Substitutions in a nanobody modelled against a DUF1232 domain-containing protein

The target was a DUF1232 domain-containing protein from unclassified Methanomethylovorans, possibly one domain of it.

Target sequence: MMKSFYDYLQEEINGLEGCFDRFILYIPDFFTLLCDLLRQNIDSEDRRIINSALAYFVVPNDRIYEEIYGPMGYVDDVYVCTFVLKKIQEKYGYEFLEQLWDHDEELDRVLDYSYNKSLQLLGNQDLIKEILQYSGLD

Starting nanobody, numbered sequentially along the chain: QVQLQESGGGLVQPGGSLRLSCIASGRTSSLVIAGWFRQVPGKERTFVSGIFIAAGDAYYVNSVKGRFTISRDRAKNTVYLQMNSLKPEDTAVYYCAAGTTSREWTYWGQGTQVTVSS

The predicted pose of the binder on its target:
Amino acid sequence: MMKSFYDYLQEEINGLEGCFDRFILYIPDFFTLLCDLLRQNIDSEDRRIINSALAYFVVPNDRIYEEIYGPMGYVDDVYVCTFVLKKIQEKYGYEFLEQLWDHDEELDRVLDYSYNKSLQLLGNQDLIKEILQYSGLD
Amino acid sequence: QVQLQESGGGLVQPGGSLRLSCIASGRTSSLVIAGWFRQVPGKERTFVSGIFIAAGDAYYVNSVKGRFTISRDRAKNTVYLQMNSLKPEDTAVYYCAAGTTSREWTYWGQGTQVTVSS
């Protein structure tokens, strides 16, 4: 069986358990939600921003990379994912996303917490602008 | 640009303690992360500990958890590594590093030697 990118993310994130706040553990679920949204009836601009967030997941972090450079790079991924998910939620409504969310914890709480925590950790408005510009999300 | 200067290295017996300091100068307001790496001769420089400067959240490689504590003083543009219960395996050159994103350690100090030996 070919290993999916989801399986790869899950293995990477499970290796971080105990190193980070639990919000980082939702990265594979955020990735899945973004992928599921691409299969929905959404306009082309929304498809573009979702794909921009997915492309940001070009993960240089494997276990060897993390041992060399540390685990902090995942915070950018969380920010970009949750930024896009919140924009989609604003346009299409909460229930549109929730129907695709397959997890015990409520999407609203997880999404808001993860978005705000990643902003807090990044802590710099100029950096936030640069991330959005690089990702084509400004 | 940002310049980083380490201090506090030295020779210490097993079980002892050292405190490393790293002072940043230049355009420090753009820094998002700071941290410590170490390098044993013949091996790659590897992550020891990192801190998000604004929030203060800290992270450690497993081999130093419970023994090392990273902290920062934002007013002094300084990051610290308190190293307790030192072991011979901790012998290395320790480098301060900092970055303007959470993904990249852009700036590096010149290193300070820590030697744990009887």

All structures and binding outcomes below were predicted by computation, and none was measured.

Round 1 combined I51M in CDR2 with S102D in CDR3. Ile51 had grazed target Met72, and Ser102 had hydrogen-bonded to target Gly73 and Asp76. The pair was predicted to make the binder more potent than the starting design, and became the reference. Met51 remained peripheral, while Asp102 reached target Leu122 and bonded to the backbone of target Val75 and Asp76, perhaps outweighing the like charge of Asp76.

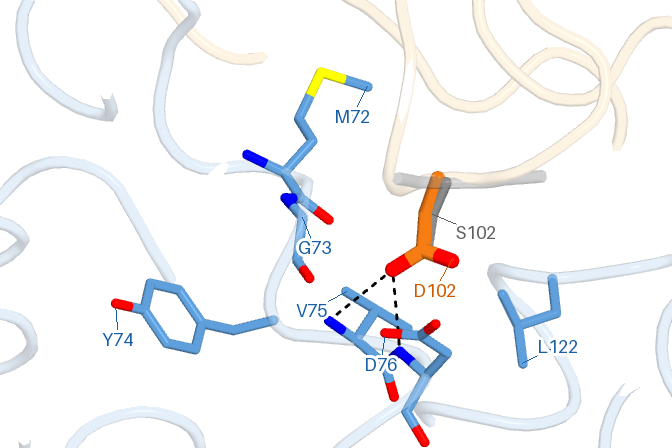
S102D, with the old side chain gray, the new one orange, and target residues including Gly73, Val75, Asp76 and Leu122 blue. Throughout, dashed lines are the polar contacts of just the one model drawn; only those that persist from model to model count as bonds in the text.

Round 2 introduced D57E in CDR2 and D102Y. Asp57 had formed a salt bridge with target Lys117, and Asp102 had sat against target Asp76. Predicted binding deteriorated sharply versus the reference. Glu57 kept the bridge, but Tyr102 lay against target Leu122 and Leu127, and binder Val32 and Thr101 each lost a leucine contact. The ring may have displaced its neighbours.

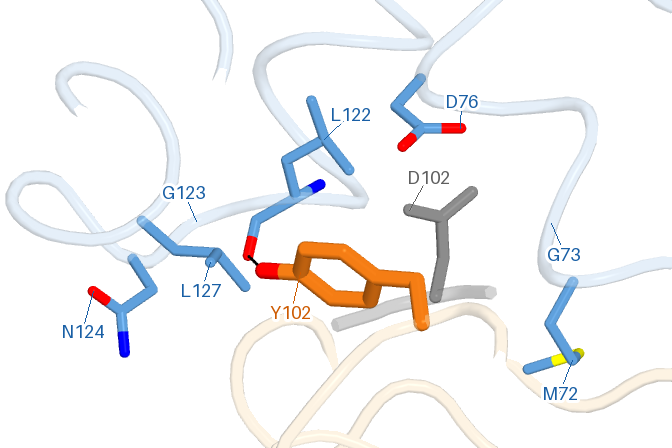
D102Y beside target Gly73, Leu122 and Leu127.

Round 3 made D102S, R103K and E104R in CDR3. Besides Asp102's backbone bonds, the loop had offered salt bridges from Arg103 to target Asp76 and Asp77; Glu104 had no stable partner. The mutant's modelled binding was greatly diminished. Ser102 regained its original bonds, Lys103 bridged only to Asp77, and Arg104 brushed target Pro60 and Asp62. Weaker engagement of Asp76 may have contributed.

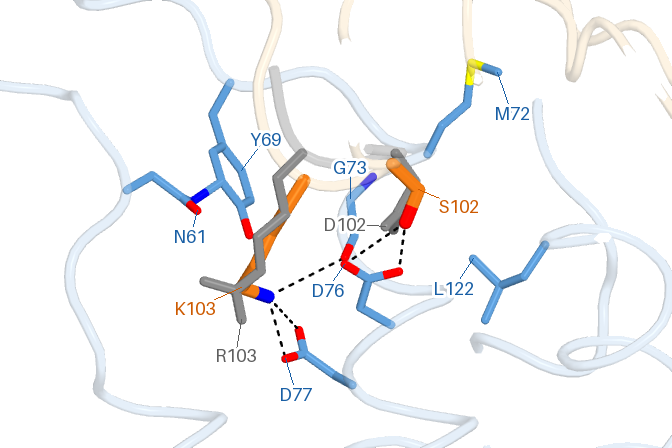
R103K and D102S near target Gly73, Asp76 and Asp77.

Round 4 paired R103K with E104Y, again replacing the salt-bridging arginine and the unengaged glutamate. The prediction was a binder far less potent than the reference. Lys103 retained both bridges and Tyr104 met target Arg63, but binder Val32 and Phe47 each lost a contact. Positive charge at 103 was apparently not enough.

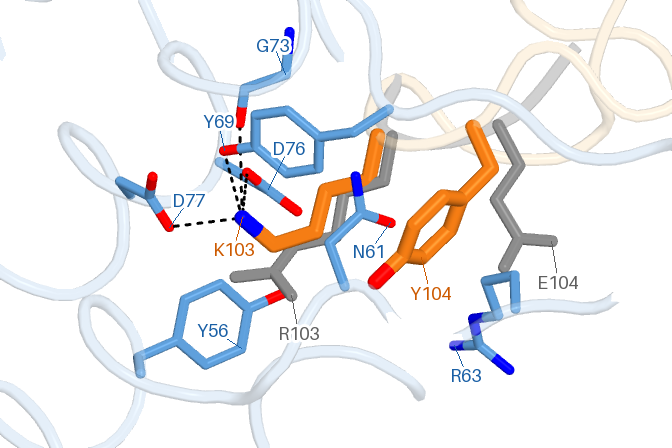
R103K and E104Y near target Arg63, Asp76 and Asp77.

Round 5 tested S30F in CDR1 with T101S and E104Y in CDR3. Ser30 had skimmed target Asn124, Thr101 had rested on target Leu127, and Glu104 had been free. Computed binding fell below the reference. Neither Phe30 nor Ser101 found a steady partner, and Tyr104 leaned on target Tyr69 while binder Trp105 lost its packing there. Removing the threonine methyl plausibly cost the Leu127 contact.

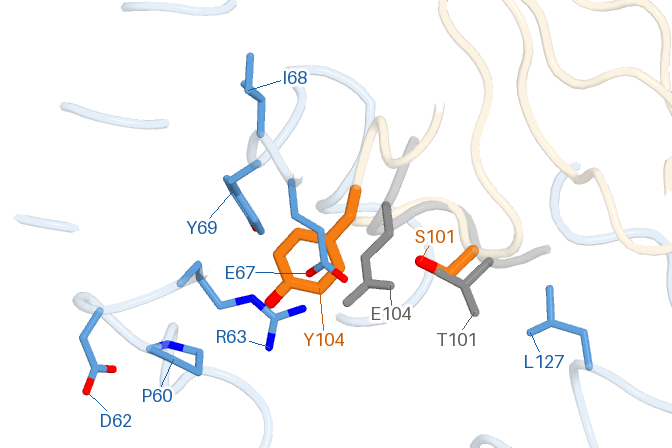
E104Y and T101S with target Tyr69 and Leu127.

Round 6 made I33W, F52D and W105Y, one in each CDR. All three original residues had touched target Met72; Phe52 had also covered target Val75 and Leu121, and Trp105 had bonded to the target Tyr69 backbone. The mutant's predicted binding was severely diminished. No reliable pose emerged, although burying a charge at 52 against nonpolar side chains would likely be costly.

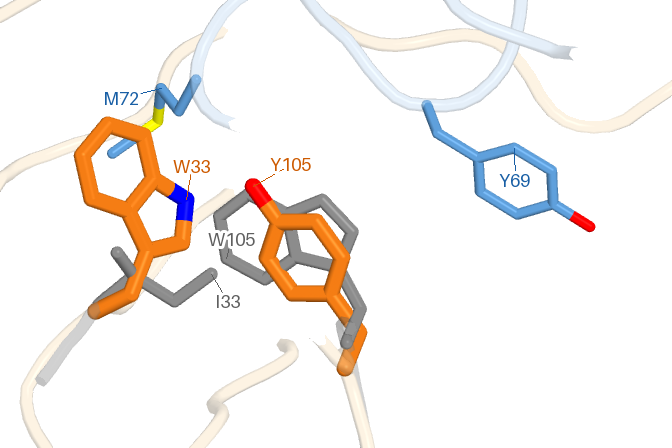
W105Y and I33W overlaid on the earlier pose, with target Tyr69 and Met72.

Round 7 combined F52V, at that same nonpolar patch, with T101L, where threonine had touched target Leu127. The resulting binder was expected to be much less potent than the reference. It could not be placed with confidence. Valine may have been too short to span the patch, though the larger Leu101 could also have been responsible.

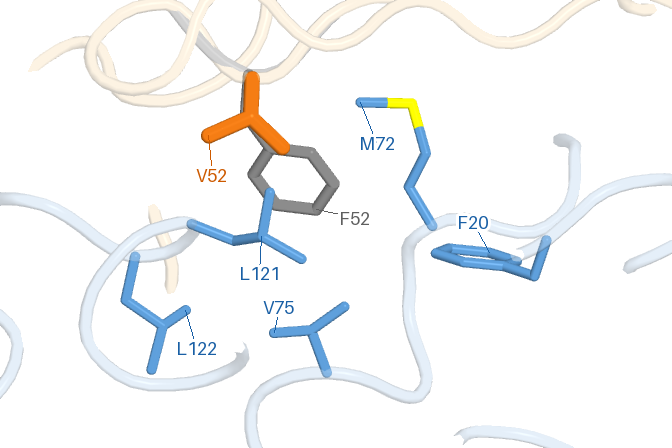
F52V overlaid on the earlier pose, with target Met72, Val75 and Leu121.

Round 8 introduced D102H, R103N and E104Y, replacing both residues that had faced target Asp76 and their unengaged neighbour. Modelled binding deteriorated steeply. No dependable pose was obtained, but a ring at 102 and a short, neutral residue at 103 may both have suited this acidic site poorly.

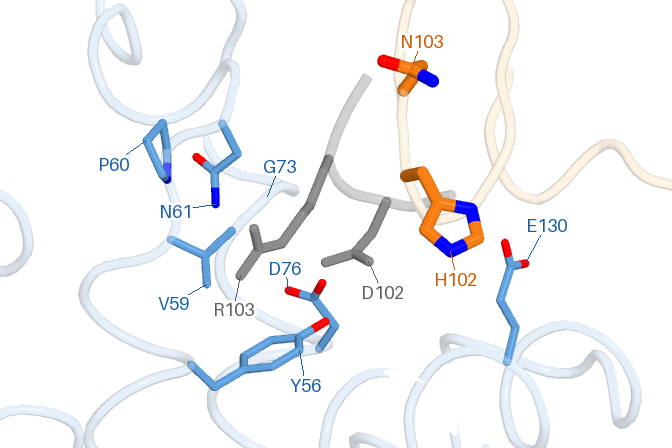
D102H and R103N overlaid on the earlier pose, near target Tyr56, Gly73 and Asp76.

Round 9 made S30G in CDR1 with G50W and A55S in CDR2. Ser30 and Gly50 had lain just within reach of target Asn124 and Met72, respectively, and Ala55 had touched target Gln120 and Leu121. Predicted binding of the mutant was greatly diminished. Its placement was uncertain; one possibility is that tryptophan at 50 occupied space needed by Met72.

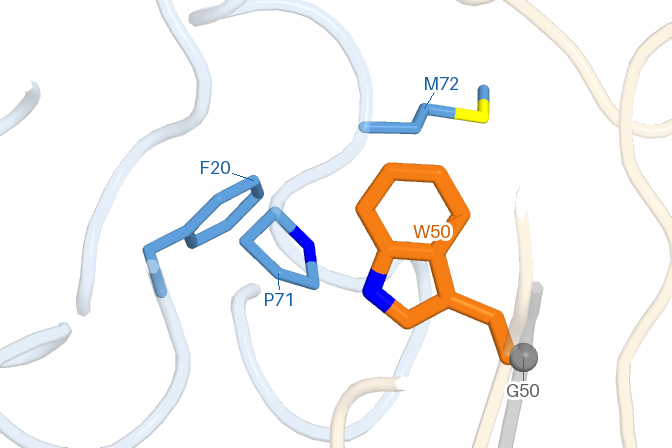
G50W with target Phe20, Pro71 and Met72.

Round 10 combined M51I, D102G and E104D. Met51 had grazed target Met72, Asp102 had sat close to the like-charged target Asp76, and Glu104 had lacked a partner. The set was predicted to make the binder more potent, and became the new reference. Gly102 bonded through its backbone to target Gly73 and Asp76, and binder Thr101 gained a hydrogen bond to Asp76. Ile51 stayed peripheral, Asp104 brushed target Tyr56 and Tyr134, and binder Phe52 reached target Leu122. Removing the side chain at 102 may have relieved repulsion and let the loop settle, even though binder Asp57 and Arg103 no longer formed salt bridges.

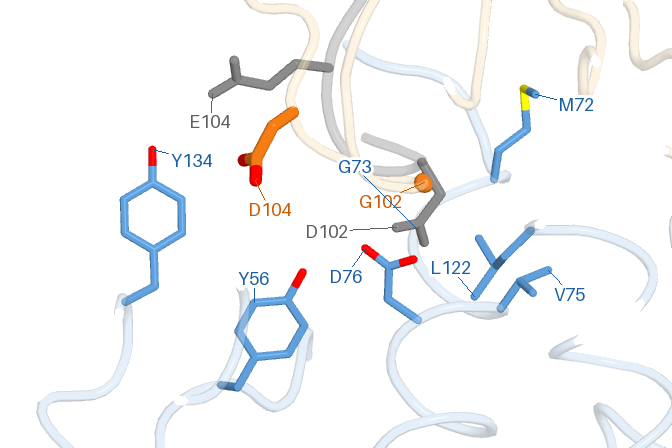
D102G and E104D with target Tyr56, Gly73, Asp76 and Tyr134.

Round 11 tested V32T in CDR1 with F52I and R103I. Val32 had touched target Leu122, Phe52 had covered the nonpolar patch, and Arg103 had lain along target Tyr56 and bonded to its backbone. Computed binding dropped far below the new reference. No credible pose remained, perhaps because isoleucine offered neither the breadth of phenylalanine nor the reach and hydrogen bonding of arginine.

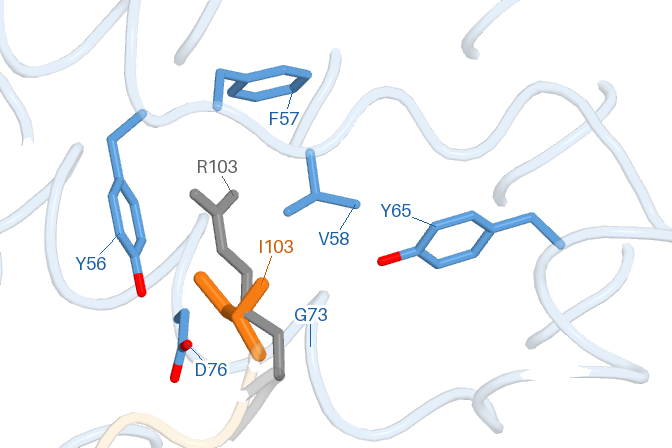
R103I overlaid on the earlier pose, with target Tyr56, Gly73 and Asp76.

Round 12 made V32T, I51L and G102P. Val32 had contacted target Leu122, Ile51 had skimmed target Met72, and Gly102 had bonded to target Gly73 and Asp76. The mutant's predicted binding was strongly diminished. Thr32 added target Leu127 and Leu51 changed little. Pro102 kept the Gly73 bond, but binder residues 101 to 103 all lost their hydrogen bonds to Asp76, plausibly because proline lacks an amide hydrogen and constrains the loop.

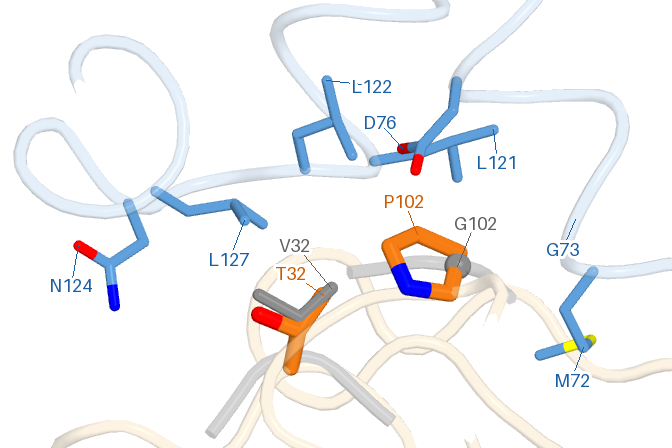
G102P and V32T with target Gly73, Asp76, Leu122 and Leu127.

Round 13 introduced Y59G in CDR2 with T101S and D104E. Tyr59 had covered target Cys19, Phe20, Pro71 and Met72, Thr101 had engaged target Asp76 and Leu127, and Asp104 had made only glancing contacts. The model indicated a far less potent binder. Gly59 scarcely reached Cys19 and Phe20, Ser101 lost the Asp76 bond, and Glu104 was unengaged. Losing the aromatic cover was probably a major cost.

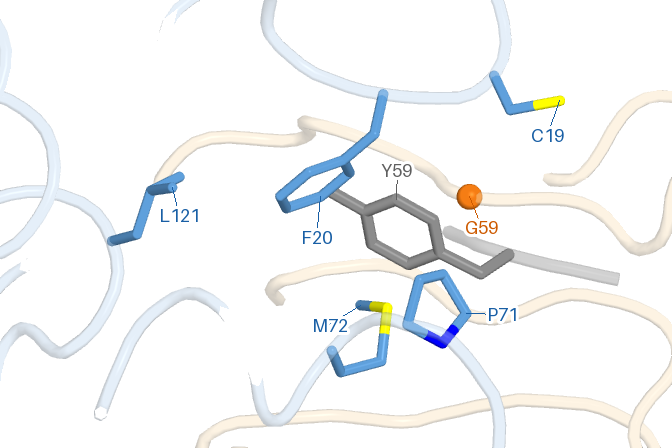
Y59G with target Cys19, Phe20, Pro71 and Met72.

Round 14 paired T100F with G102H in CDR3. Thr100 had hydrogen-bonded to target Glu130, and Gly102 to target Gly73 and Asp76. Predicted binding deteriorated sharply. The pose was unresolved, but phenylalanine could not have supplied threonine's hydroxyl, and histidine may have crowded the loop.

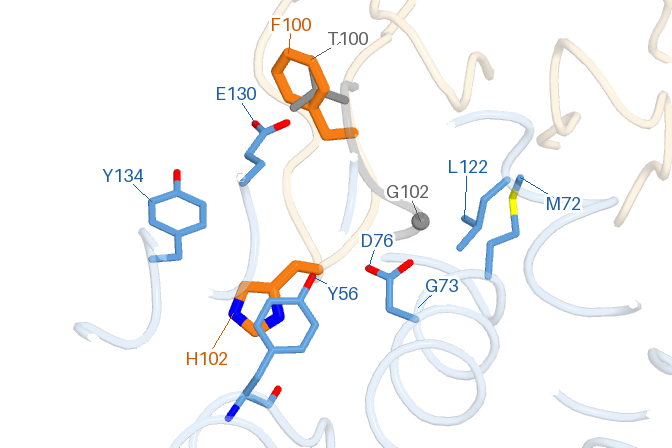
G102H and T100F overlaid on the earlier pose, with target Gly73, Asp76 and Glu130.

Round 15 combined V32T, beside target Leu122, with I51A, at the edge of target Met72. The mutant's modelled binding was diminished. Thr32 touched target Leu122 and Leu127, Ala51 remained marginal, and binder Phe52 lost Leu122. These small shifts did not clearly explain the result.

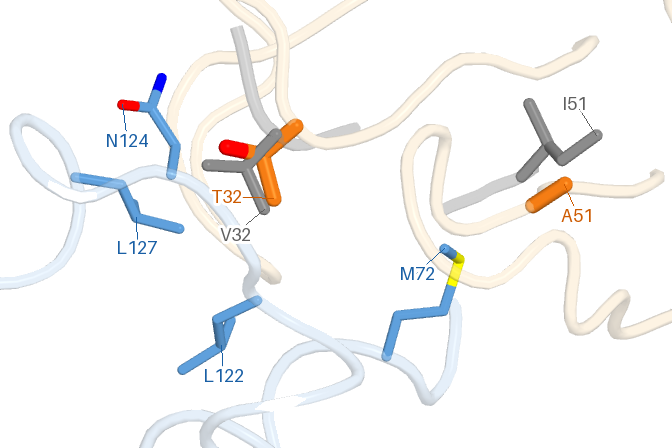
V32T and I51A with target Met72, Leu122 and Leu127.

Round 16 made D57L and T101N. Asp57 had rested on target Leu121, and Thr101 had engaged target Asp76 and Leu127. The pair was predicted to leave the binder less potent than the reference. Both leucine contacts persisted, but Asn101 made no bond to Asp76, and binder Phe52 and Ala55 each lost a contact. An amide may not have matched the geometry of threonine's hydroxyl.

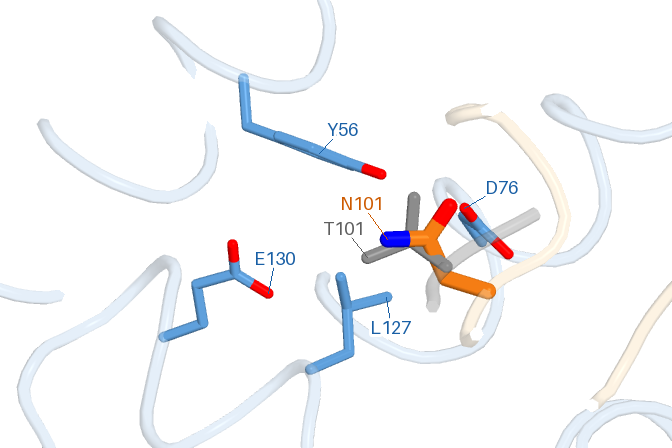
T101N with target Asp76 and Leu127.

Round 17 tested G50M with R103A. Gly50 had bordered target Met72, and Arg103 had contacted target Tyr56, Gly73 and Asp76. Computed binding fell far below the reference. No trustworthy pose resulted; crowding at 50 and loss of the arginine side chain were both plausible causes.

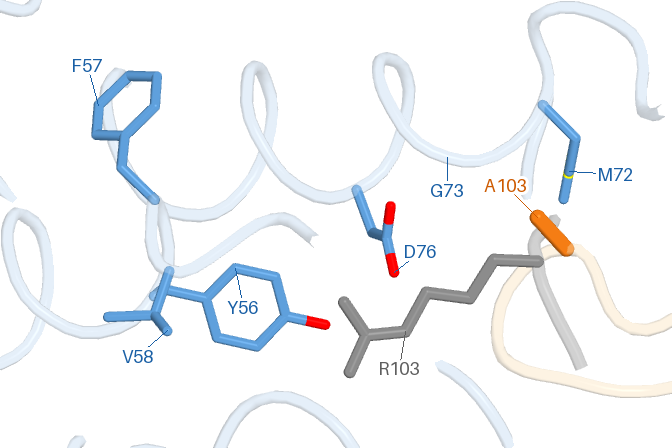
R103A overlaid on the earlier pose, with target Tyr56, Gly73 and Asp76.

The best design overall came from round 10 and differed from the start only by S102G and E104D. It was predicted to bind far better than the starting nanobody, with moderate confidence in its interface.

Final sequence: QVQLQESGGGLVQPGGSLRLSCIASGRTSSLVIAGWFRQVPGKERTFVSGIFIAAGDAYYVNSVKGRFTISRDRAKNTVYLQMNSLKPEDTAVYYCAAGTTGRDWTYWGQGTQVTVSS

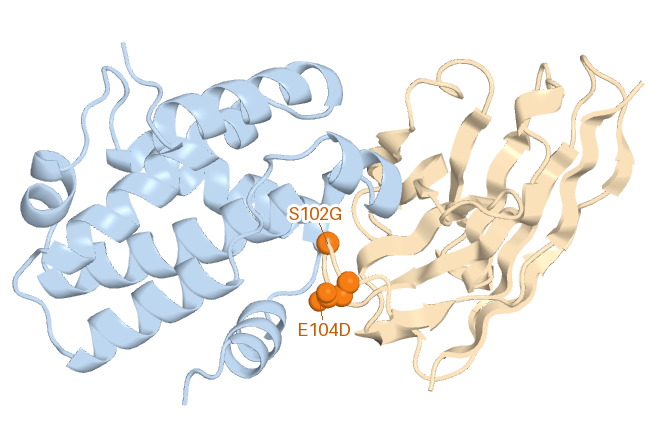
The final complex, with the target pale blue, the binder pale orange, and side chains that differ from the start as orange spheres.

Because substitutions were always made together, the preferences at single positions remained inferences. The predictions favored nonpolar cover around target Met72, supplied by binder Ile33 and the aromatic Phe52, Tyr59 and Trp105, with Phe52 extending to target Leu121 and Leu122. Framework Phe37 and Phe47, never varied, held the stretch around target Tyr69. In CDR3, the predictions favored threonines at 100 and 101 to bond with target Glu130 and Asp76, glycine at 102 to bring the backbone close to Asp76, arginine at 103 along target Tyr56, and a short acidic residue at 104. They disfavored designs with bulk at 50, rings or proline at 102, smaller residues at 52 or 59, or any tested replacement of Val32, Thr101 or Arg103. Overall, they favored intact aromatic packing and a close hydrogen-bonded fit around target Asp76 over the preservation of salt bridges.